# Fitting a minibinder to a manganese transport regulator

An aspartate stands out on this target, a negative charge beside a patch of oily side chains. The protein is a manganese transport regulator from an unclassified Paenibacillus, and the sequence here may be just one domain of it.

Target: MKLSPTMEDYLETVFLLSQEGAGARLSDIADKVGVTKASANRAVATLSSLRLVQKEHYKEIHLTPEGLAYANRIVHKHEVIKQFFMNVLLVDADIAEQDACMIEHVISSDSVRAMQQFVTNTPASNAPRSIRTNPNAD

Our 66-residue minibinder starts as: MSSSRESFSRSADRIVRILIGLAEGKASPEAIEEAEELLREASEEDDKAIEALYRILKRILERAKQ

Folding the sequences together gives this model.
């Protein structure tokens, strides 16, 4: 299953706003994405129908295990792309961050893997990501 | 007119492959020509990610030619 880039942005936003035990609030998702609450609510309903998030009563939206796994893949792509642009192509950090945010939604895992072989100080560990928020995403 | 997300993914992957080639060893004449051809193929696309990749490719290509 592959989300649209827009839906991936929403899922990643839930990831970034979530903390251990706490979910994201709809108003915060809307503010972070830069949309109306109505648009954010429709996107959350779509993610819920795909079982990537779970709506709590009234106020909090949580990642399911599948949603968290998906979000971790997006964050991983972001980090690899950013590091490749900065360390291999010598692109300024601010530009690399902005461009990685856009590119992570359209680039294949094969291309990310190819970039990764050139990234200096690439982590050797392939340990599963924690179910918590990504400490490096903030 | 390009309209499919699969088309954009293939374009992004192609640009990335060229960028890796330019980074690996120097701008061989073949890598430079492929990059220049790709930039000539660039069009007014609405996809911001592809535009970002073209911008980076152009910058790296200019560096490689100096």

The binder's first helix runs past the target's Val106, Ser108 and Phe118, while its third helix faces Leu89, Ile103 and that aspartate, Asp99. Every structure and binding effect below comes from computation, with nothing measured at the bench. Each mutant carries swaps in the binder and is compared with the baseline, the best design so far.

1. Arginine 5 goes to tryptophan, isoleucine 56 to lysine and isoleucine 60 to aspartate. Arg5 grazes the target's Ser4 and Pro5, Ile56 rests on its Phe85 and Asp99, and Ile60 on its Leu89. The mutant is predicted to diminish binding and is dropped. It has no reliable pose, so its contacts are unknown. Putting charges against oily residues is a plausible cost, but no single swap can be blamed.

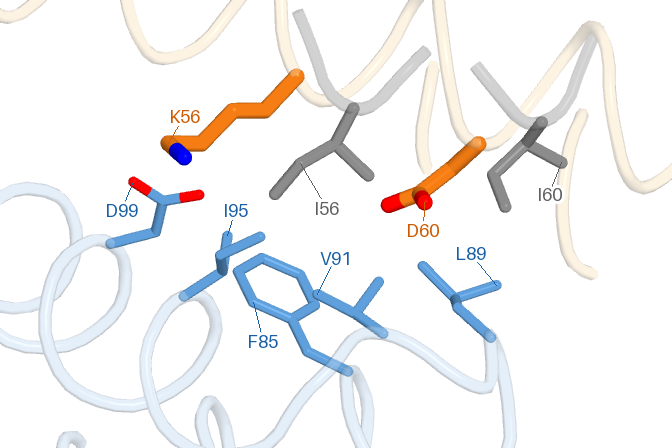
Isoleucine 56 to lysine and isoleucine 60 to aspartate, laid onto the earlier pose near the target's Phe85, Leu89 and Asp99, with old side chains gray, new ones orange and target residues blue. Only one of the repeated predictions is pictured each time, with dashes for its possible hydrogen bonds; a bond that most other predictions lack is treated as absent in the text.

2. Aspartate 13 becomes asparagine. In the first helix, Asp13 hydrogen-bonds to the target's Ser108, backbone included, and to Ser111. The swap is expected to reduce affinity, so Asp13 stays. No trustworthy pose emerges. A charged carboxylate may hold these serines better than a neutral amide, at least in this version of the binder.

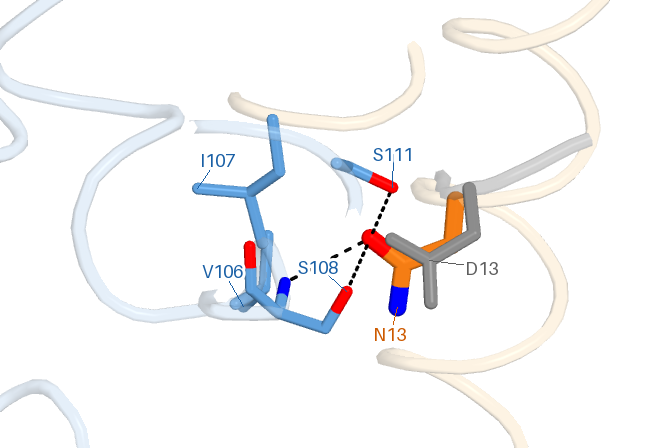
Aspartate 13 to asparagine, beside the target's Ser108 and Ser111.

3. Next is isoleucine 20 to leucine, where the first helix meets the target's Phe84, Ala114 and Phe118. Predicted binding holds steady, and the baseline stands. Leu20 keeps both phenylalanines but loses Ala114, suggesting that this oily patch accepts either shape.

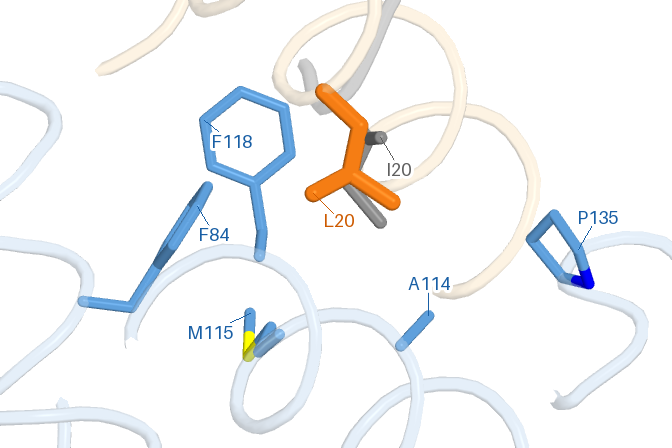
Isoleucine 20 to leucine, among the target's Phe84, Ala114, Met115 and Phe118.

4. Arginine 5, which only brushes the target's Ser4 and Pro5, changes to leucine. The modelled interface is about as good as before, and the swap is not kept. Leu5 settles against the target's Pro5, apparently too small a gain to matter.

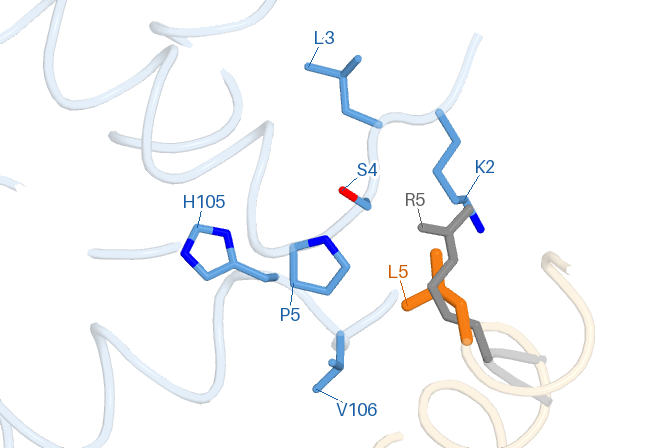
Arginine 5 to leucine, near the target's Ser4 and Pro5.

5. Phenylalanine 8 goes to isoleucine. Phe8 sits in the first helix without any lasting target contact. This swap is predicted to boost binding greatly, and it becomes the baseline. Ile8 packs against the target's Val106, so the compact, branched side chain probably fits where the ring could not. The gain comes even though the binder's Val16 loses the target's Ser111 and its Arg5 moves near the target's like-charged Lys2.

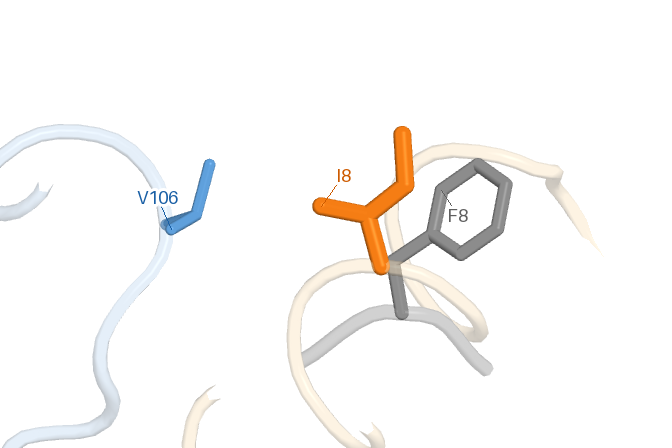
Phenylalanine 8 to isoleucine, next to the target's Val106.

6. Serine 9 becomes isoleucine, glutamate 24 histidine and leucine 53 phenylalanine. Ser9 hydrogen-bonds to the backbone of the target's Val106, while Glu24 lies against its Phe118 and Leu53 against its Ile103. The mutant comes out behind in the prediction and is set aside. Phe53 adds the target's Phe85 and Met115, and His24 keeps Phe118. Ile9, however, cannot make serine's hydrogen bond, and the binder's Asp13 loses the backbone of Ser108. Those losses may outweigh the added packing, though the swaps cannot be separated.

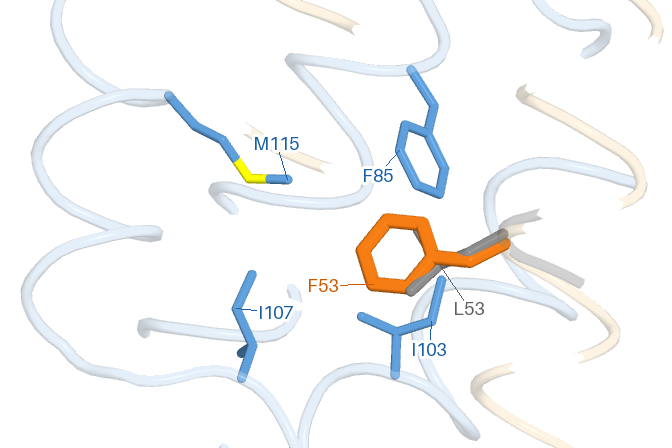
Leucine 53 to phenylalanine, with the target's Phe85, Ile103, Ile107 and Met115.

7. Isoleucine 20 to leucine returns, paired with isoleucine 56 to threonine. Ile20 touches the target's Phe84, Ala114 and Phe118, and Ile56 its Phe85 and Asp99. The modelled interface improves, and both swaps join the baseline. Leu20 keeps the old partners and adds Met115. Thr56 holds Phe85 but leaves Asp99, perhaps sparing that charge an oily neighbour. Leucine alone was neutral earlier, but that was before Ile8 arrived, so the credit stays with the pair.

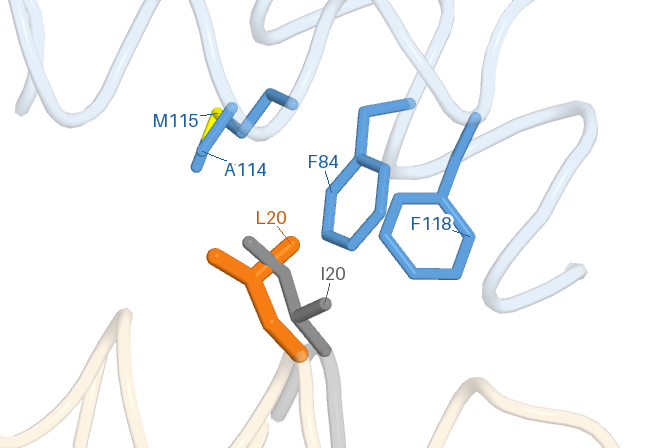
Isoleucine 20 to leucine, facing the target's Phe84, Ala114, Met115 and Phe118.

8. Leucine 53, the third helix's contact with the target's Ile103, changes to tryptophan. Affinity is expected to fall sharply, and leucine stays. Trp53 touches more of the target, adding Phe85 and Ile107, but the binder's Ala49 loses Ile103. The large ring may prop the helix away from its seat, which would also fit the phenylalanine in mutant 6.

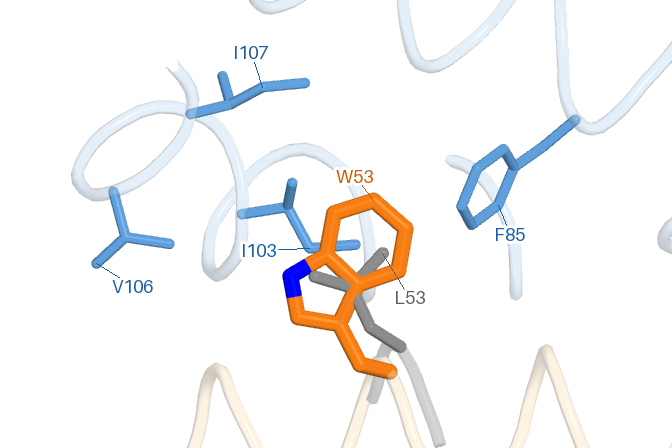
Leucine 53 to tryptophan, near the target's Phe85, Ile103 and Ile107.

9. Arginine 5 goes to phenylalanine, aspartate 13 to asparagine and valine 16 to isoleucine. By now Arg5 is busy on the target: it lies near Lys2, touches Pro5, forms a salt bridge with Glu8 and hydrogen-bonds to the backbones of Leu3 and His105. Asp13 holds the target's serines, and Val16 its Ile107 and Met115. The prediction is essentially level, leaving the baseline in place. Phe5 packs against the target's Lys2 and Val106, Ile16 keeps only Met115, and the binder's Ala49 loses Val106. Asn13 retains the serine hydrogen bonds and adds Ile107, so a charge here is evidently not always required. Gains and losses may be cancelling.

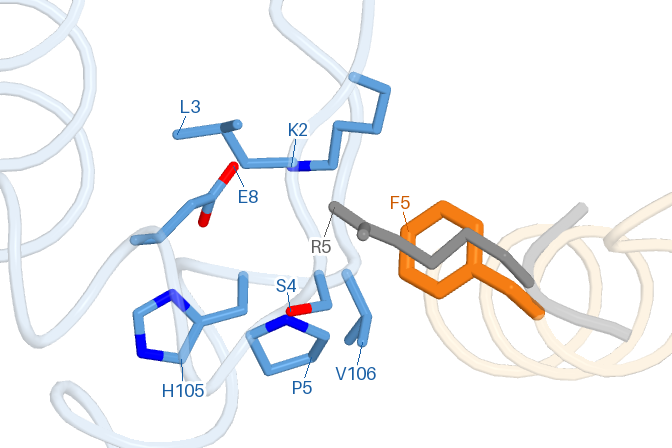
Arginine 5 to phenylalanine, with the target's Lys2, Pro5, Glu8, His105 and Val106.

10. Leucine 53, still against the target's Ile103, becomes arginine. The modelled interface deteriorates severely, and the swap is discarded. The pose shifts, with Arg53 forming a salt bridge to the target's Asp9 and both touching Met102 and hydrogen-bonding to its backbone. The binder's Arg59 gains a salt bridge to Asp99, but its Lys48 and Ala49 lose Met102. The charged side chain probably cannot occupy leucine's oily spot, and the new salt bridges do not seem to compensate.

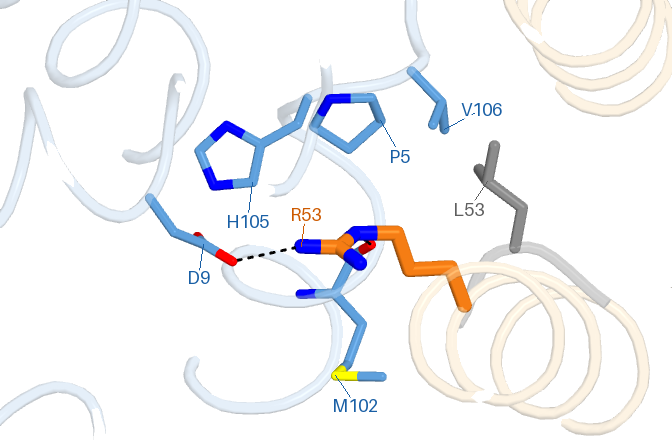
Leucine 53 to arginine, with the old binder laid onto the new pose near the target's Asp9 and Met102.

11. This mutant combines alanine 12 to isoleucine, alanine 49 to methionine and arginine 63 to valine. Ala12 skims the target's Val106, Ala49 nestles against its Met102, Ile103 and Val106, and Arg63 hydrogen-bonds to the backbone of its Leu89. The trio lands far behind in the prediction and goes no further. Without a dependable pose the cause is uncertain. Larger side chains may crowd the space around Val106, and valine's side chain cannot replace arginine's hydrogen bond.

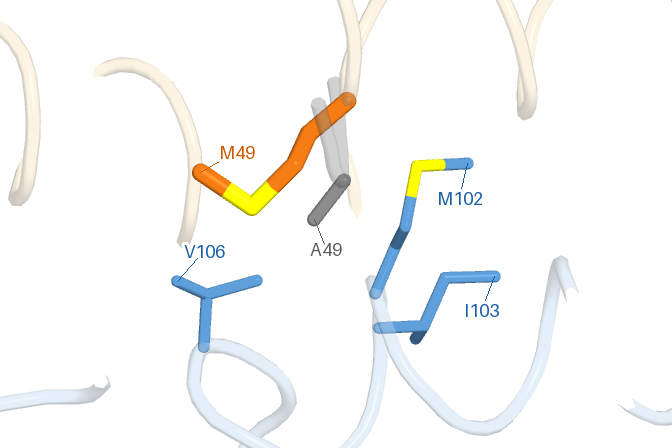
Alanine 49 to methionine, against the target's Met102, Ile103 and Val106.

12. Glycine 21, a first-helix residue with no consistent target contact, changes to alanine. Expected affinity hardly moves, and glycine remains. Ala21 does not engage the target either. Alanine generally favors helices, but no benefit shows here.

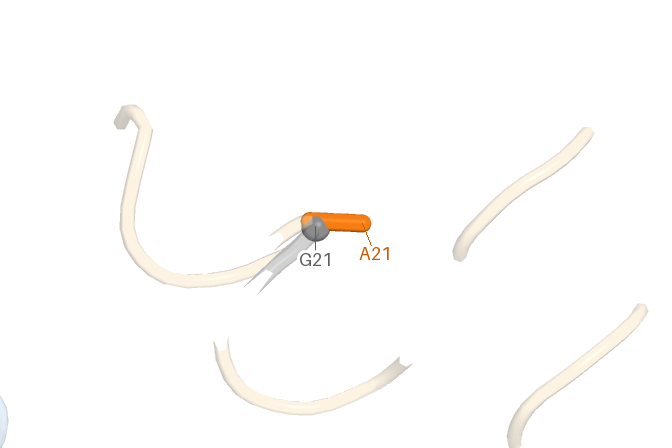
Glycine 21 to alanine, with no target residue close enough to draw.

13. Arginine 5 becomes proline, serine 9 tryptophan and aspartate 13 glutamate. Arg5 has its network around the target's Leu3, Glu8 and His105, Ser9 bonds to the Val106 backbone, and Asp13 to Ser108 and Ser111. Together the swaps are predicted to diminish binding heavily, so none is kept. The new proline makes no stable contact, and Trp9 trades the hydrogen bond for packing on the target's Lys2 and Val106. Glu13 reaches both serines but misses the Ser108 backbone. Losing these backbone bonds is a likely cost, and proline may also disturb the helix.

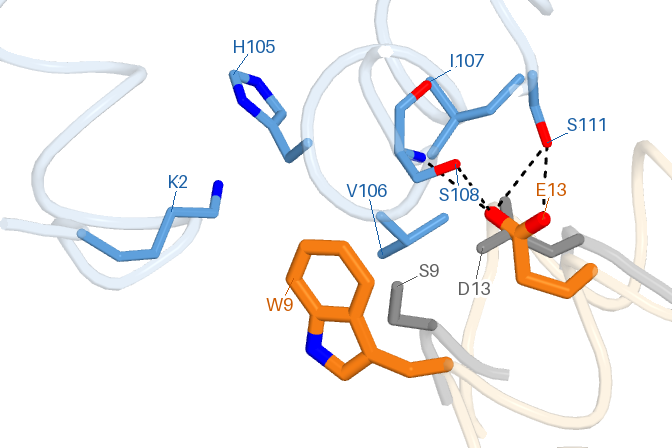
Aspartate 13 to glutamate and serine 9 to tryptophan, near the target's Lys2, Val106, Ser108 and Ser111.

14. Arginine 5 to phenylalanine now comes with alanine 27 to glycine and isoleucine 60 to threonine. Arg5 has its polar network and sits near the target's Lys2, Ala27 lies in a loop with no regular target contact, and Ile60 leans on the target's Leu89. The combination is expected to enhance affinity and becomes the baseline. Phe5 covers the target's Lys2, Pro5 and Val106, Gly27 stays clear, and Thr60 only grazes Leu89. Replacing charge repulsion with packing could help, but Phe5 was also in the level mutant 9, and no swap is isolated.

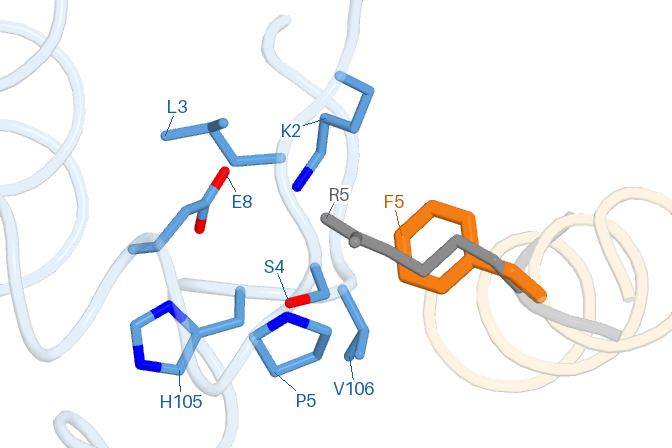
Arginine 5 to phenylalanine, beside the target's Lys2, Pro5 and Val106.

15. In the third helix, arginine 59 goes to glutamine. Arg59 makes only glancing contact with the target's Val91. The prediction shows no real difference, so the baseline carries on. Gln59 has no persistent partner, and there was probably little to lose.

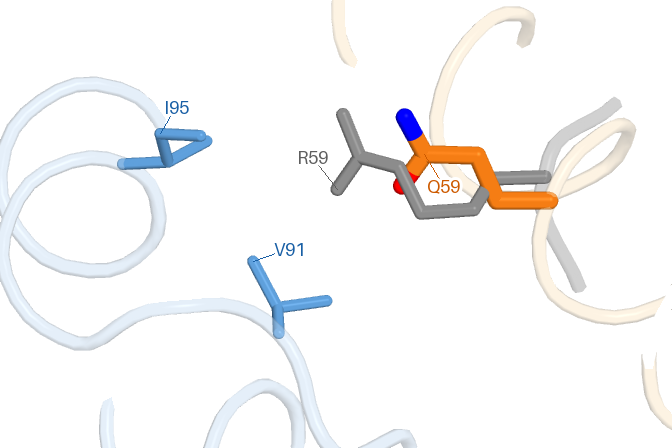
Arginine 59 to glutamine, near the target's Val91 and Ile95.

16. Isoleucine 8 changes to aspartate and arginine 55 to glutamine. Ile8 packs against the target's Val106, and Arg55 forms a salt bridge with its Asp99. The modelled interface deteriorates, and both originals stay. Neither new residue holds on to the target, although the binder's Val16 picks up Ile107. Mutant 5 suggests the lost packing matters, while the salt bridge's share is unknown.

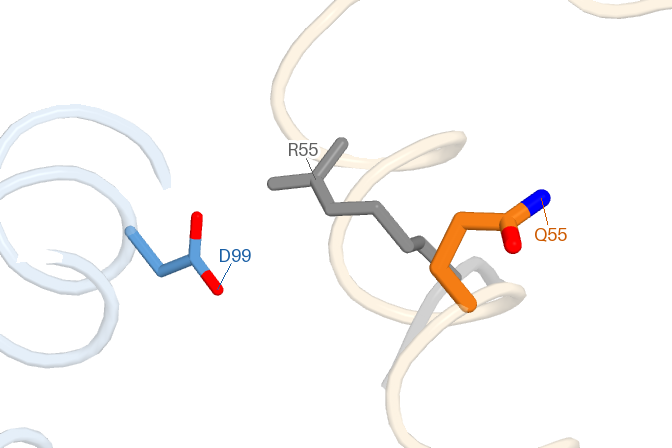
Arginine 55 to glutamine, opposite the target's Asp99.

17. Alanine 23, which touches the target's Phe118 from the first helix, becomes tryptophan. It comes out behind in the prediction and is not adopted. Trp23 keeps Phe118 and reaches the target's Val88 and Leu89, but the binder's Leu19 loses Leu89 and its Arg63 loses Leu90. The ring seems to displace existing contacts as it makes its own.

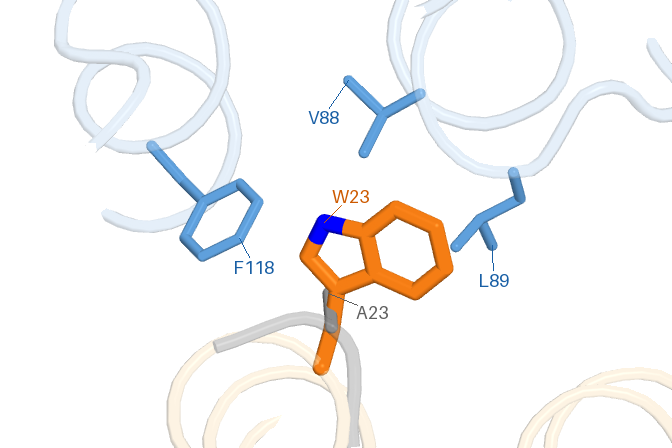
Alanine 23 to tryptophan, with the target's Val88, Leu89 and Phe118.

The best design overall is mutant 14, which differs from the start at Phe5, Ile8, Leu20, Gly27, Thr56 and Thr60. It is predicted to bind far better than the starting design, with a confidently modelled interface.

Final design: MSSSFESISRSADRIVRILLGLAEGKGSPEAIEEAEELLREASEEDDKAIEALYRTLKRTLERAKQ

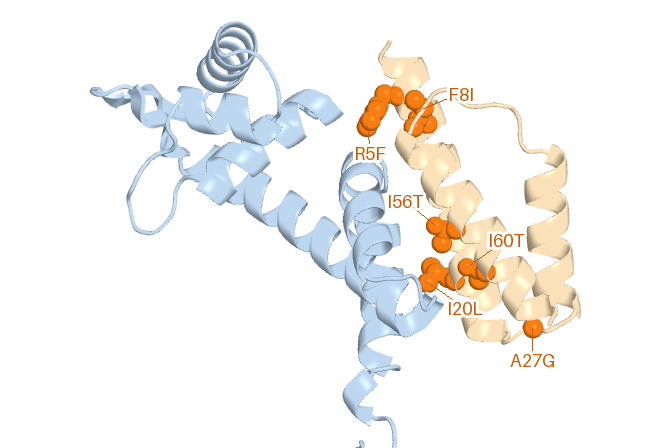
The whole final complex, with the target pale blue, the binder pale orange and side chains that differ from the start as orange spheres.

What does this target want? The predictions favor moderately sized oily side chains on its oily patches. The clearest case is the binder's Ile8 on the target's Val106, a residue that Phe5 also covers. Leucine or isoleucine at binder position 20 suits the target's Phe84 and Phe118, while the binder's Val16 and Leu19 meet Met115 and Leu89. On the third helix, the favored design has Leu53 against the target's Ile103, a small alanine at 49 and threonine at 56.

The predictions also favor keeping the polar anchors: the binder's Ser9 on the target's Val106 backbone, Asp13 on Ser108 and Ser111, Arg55 on Asp99, and Arg63 on the Leu89 backbone. Of these, only position 13 was changed on its own, so the case for the others is softer.

They argue against tryptophan at binder positions 23 and 53, arginine at 53 and, less directly, charges at 8, 56 and 60. On this surface, a bigger side chain that touches more of the target often comes with lost contacts elsewhere and weaker predicted binding.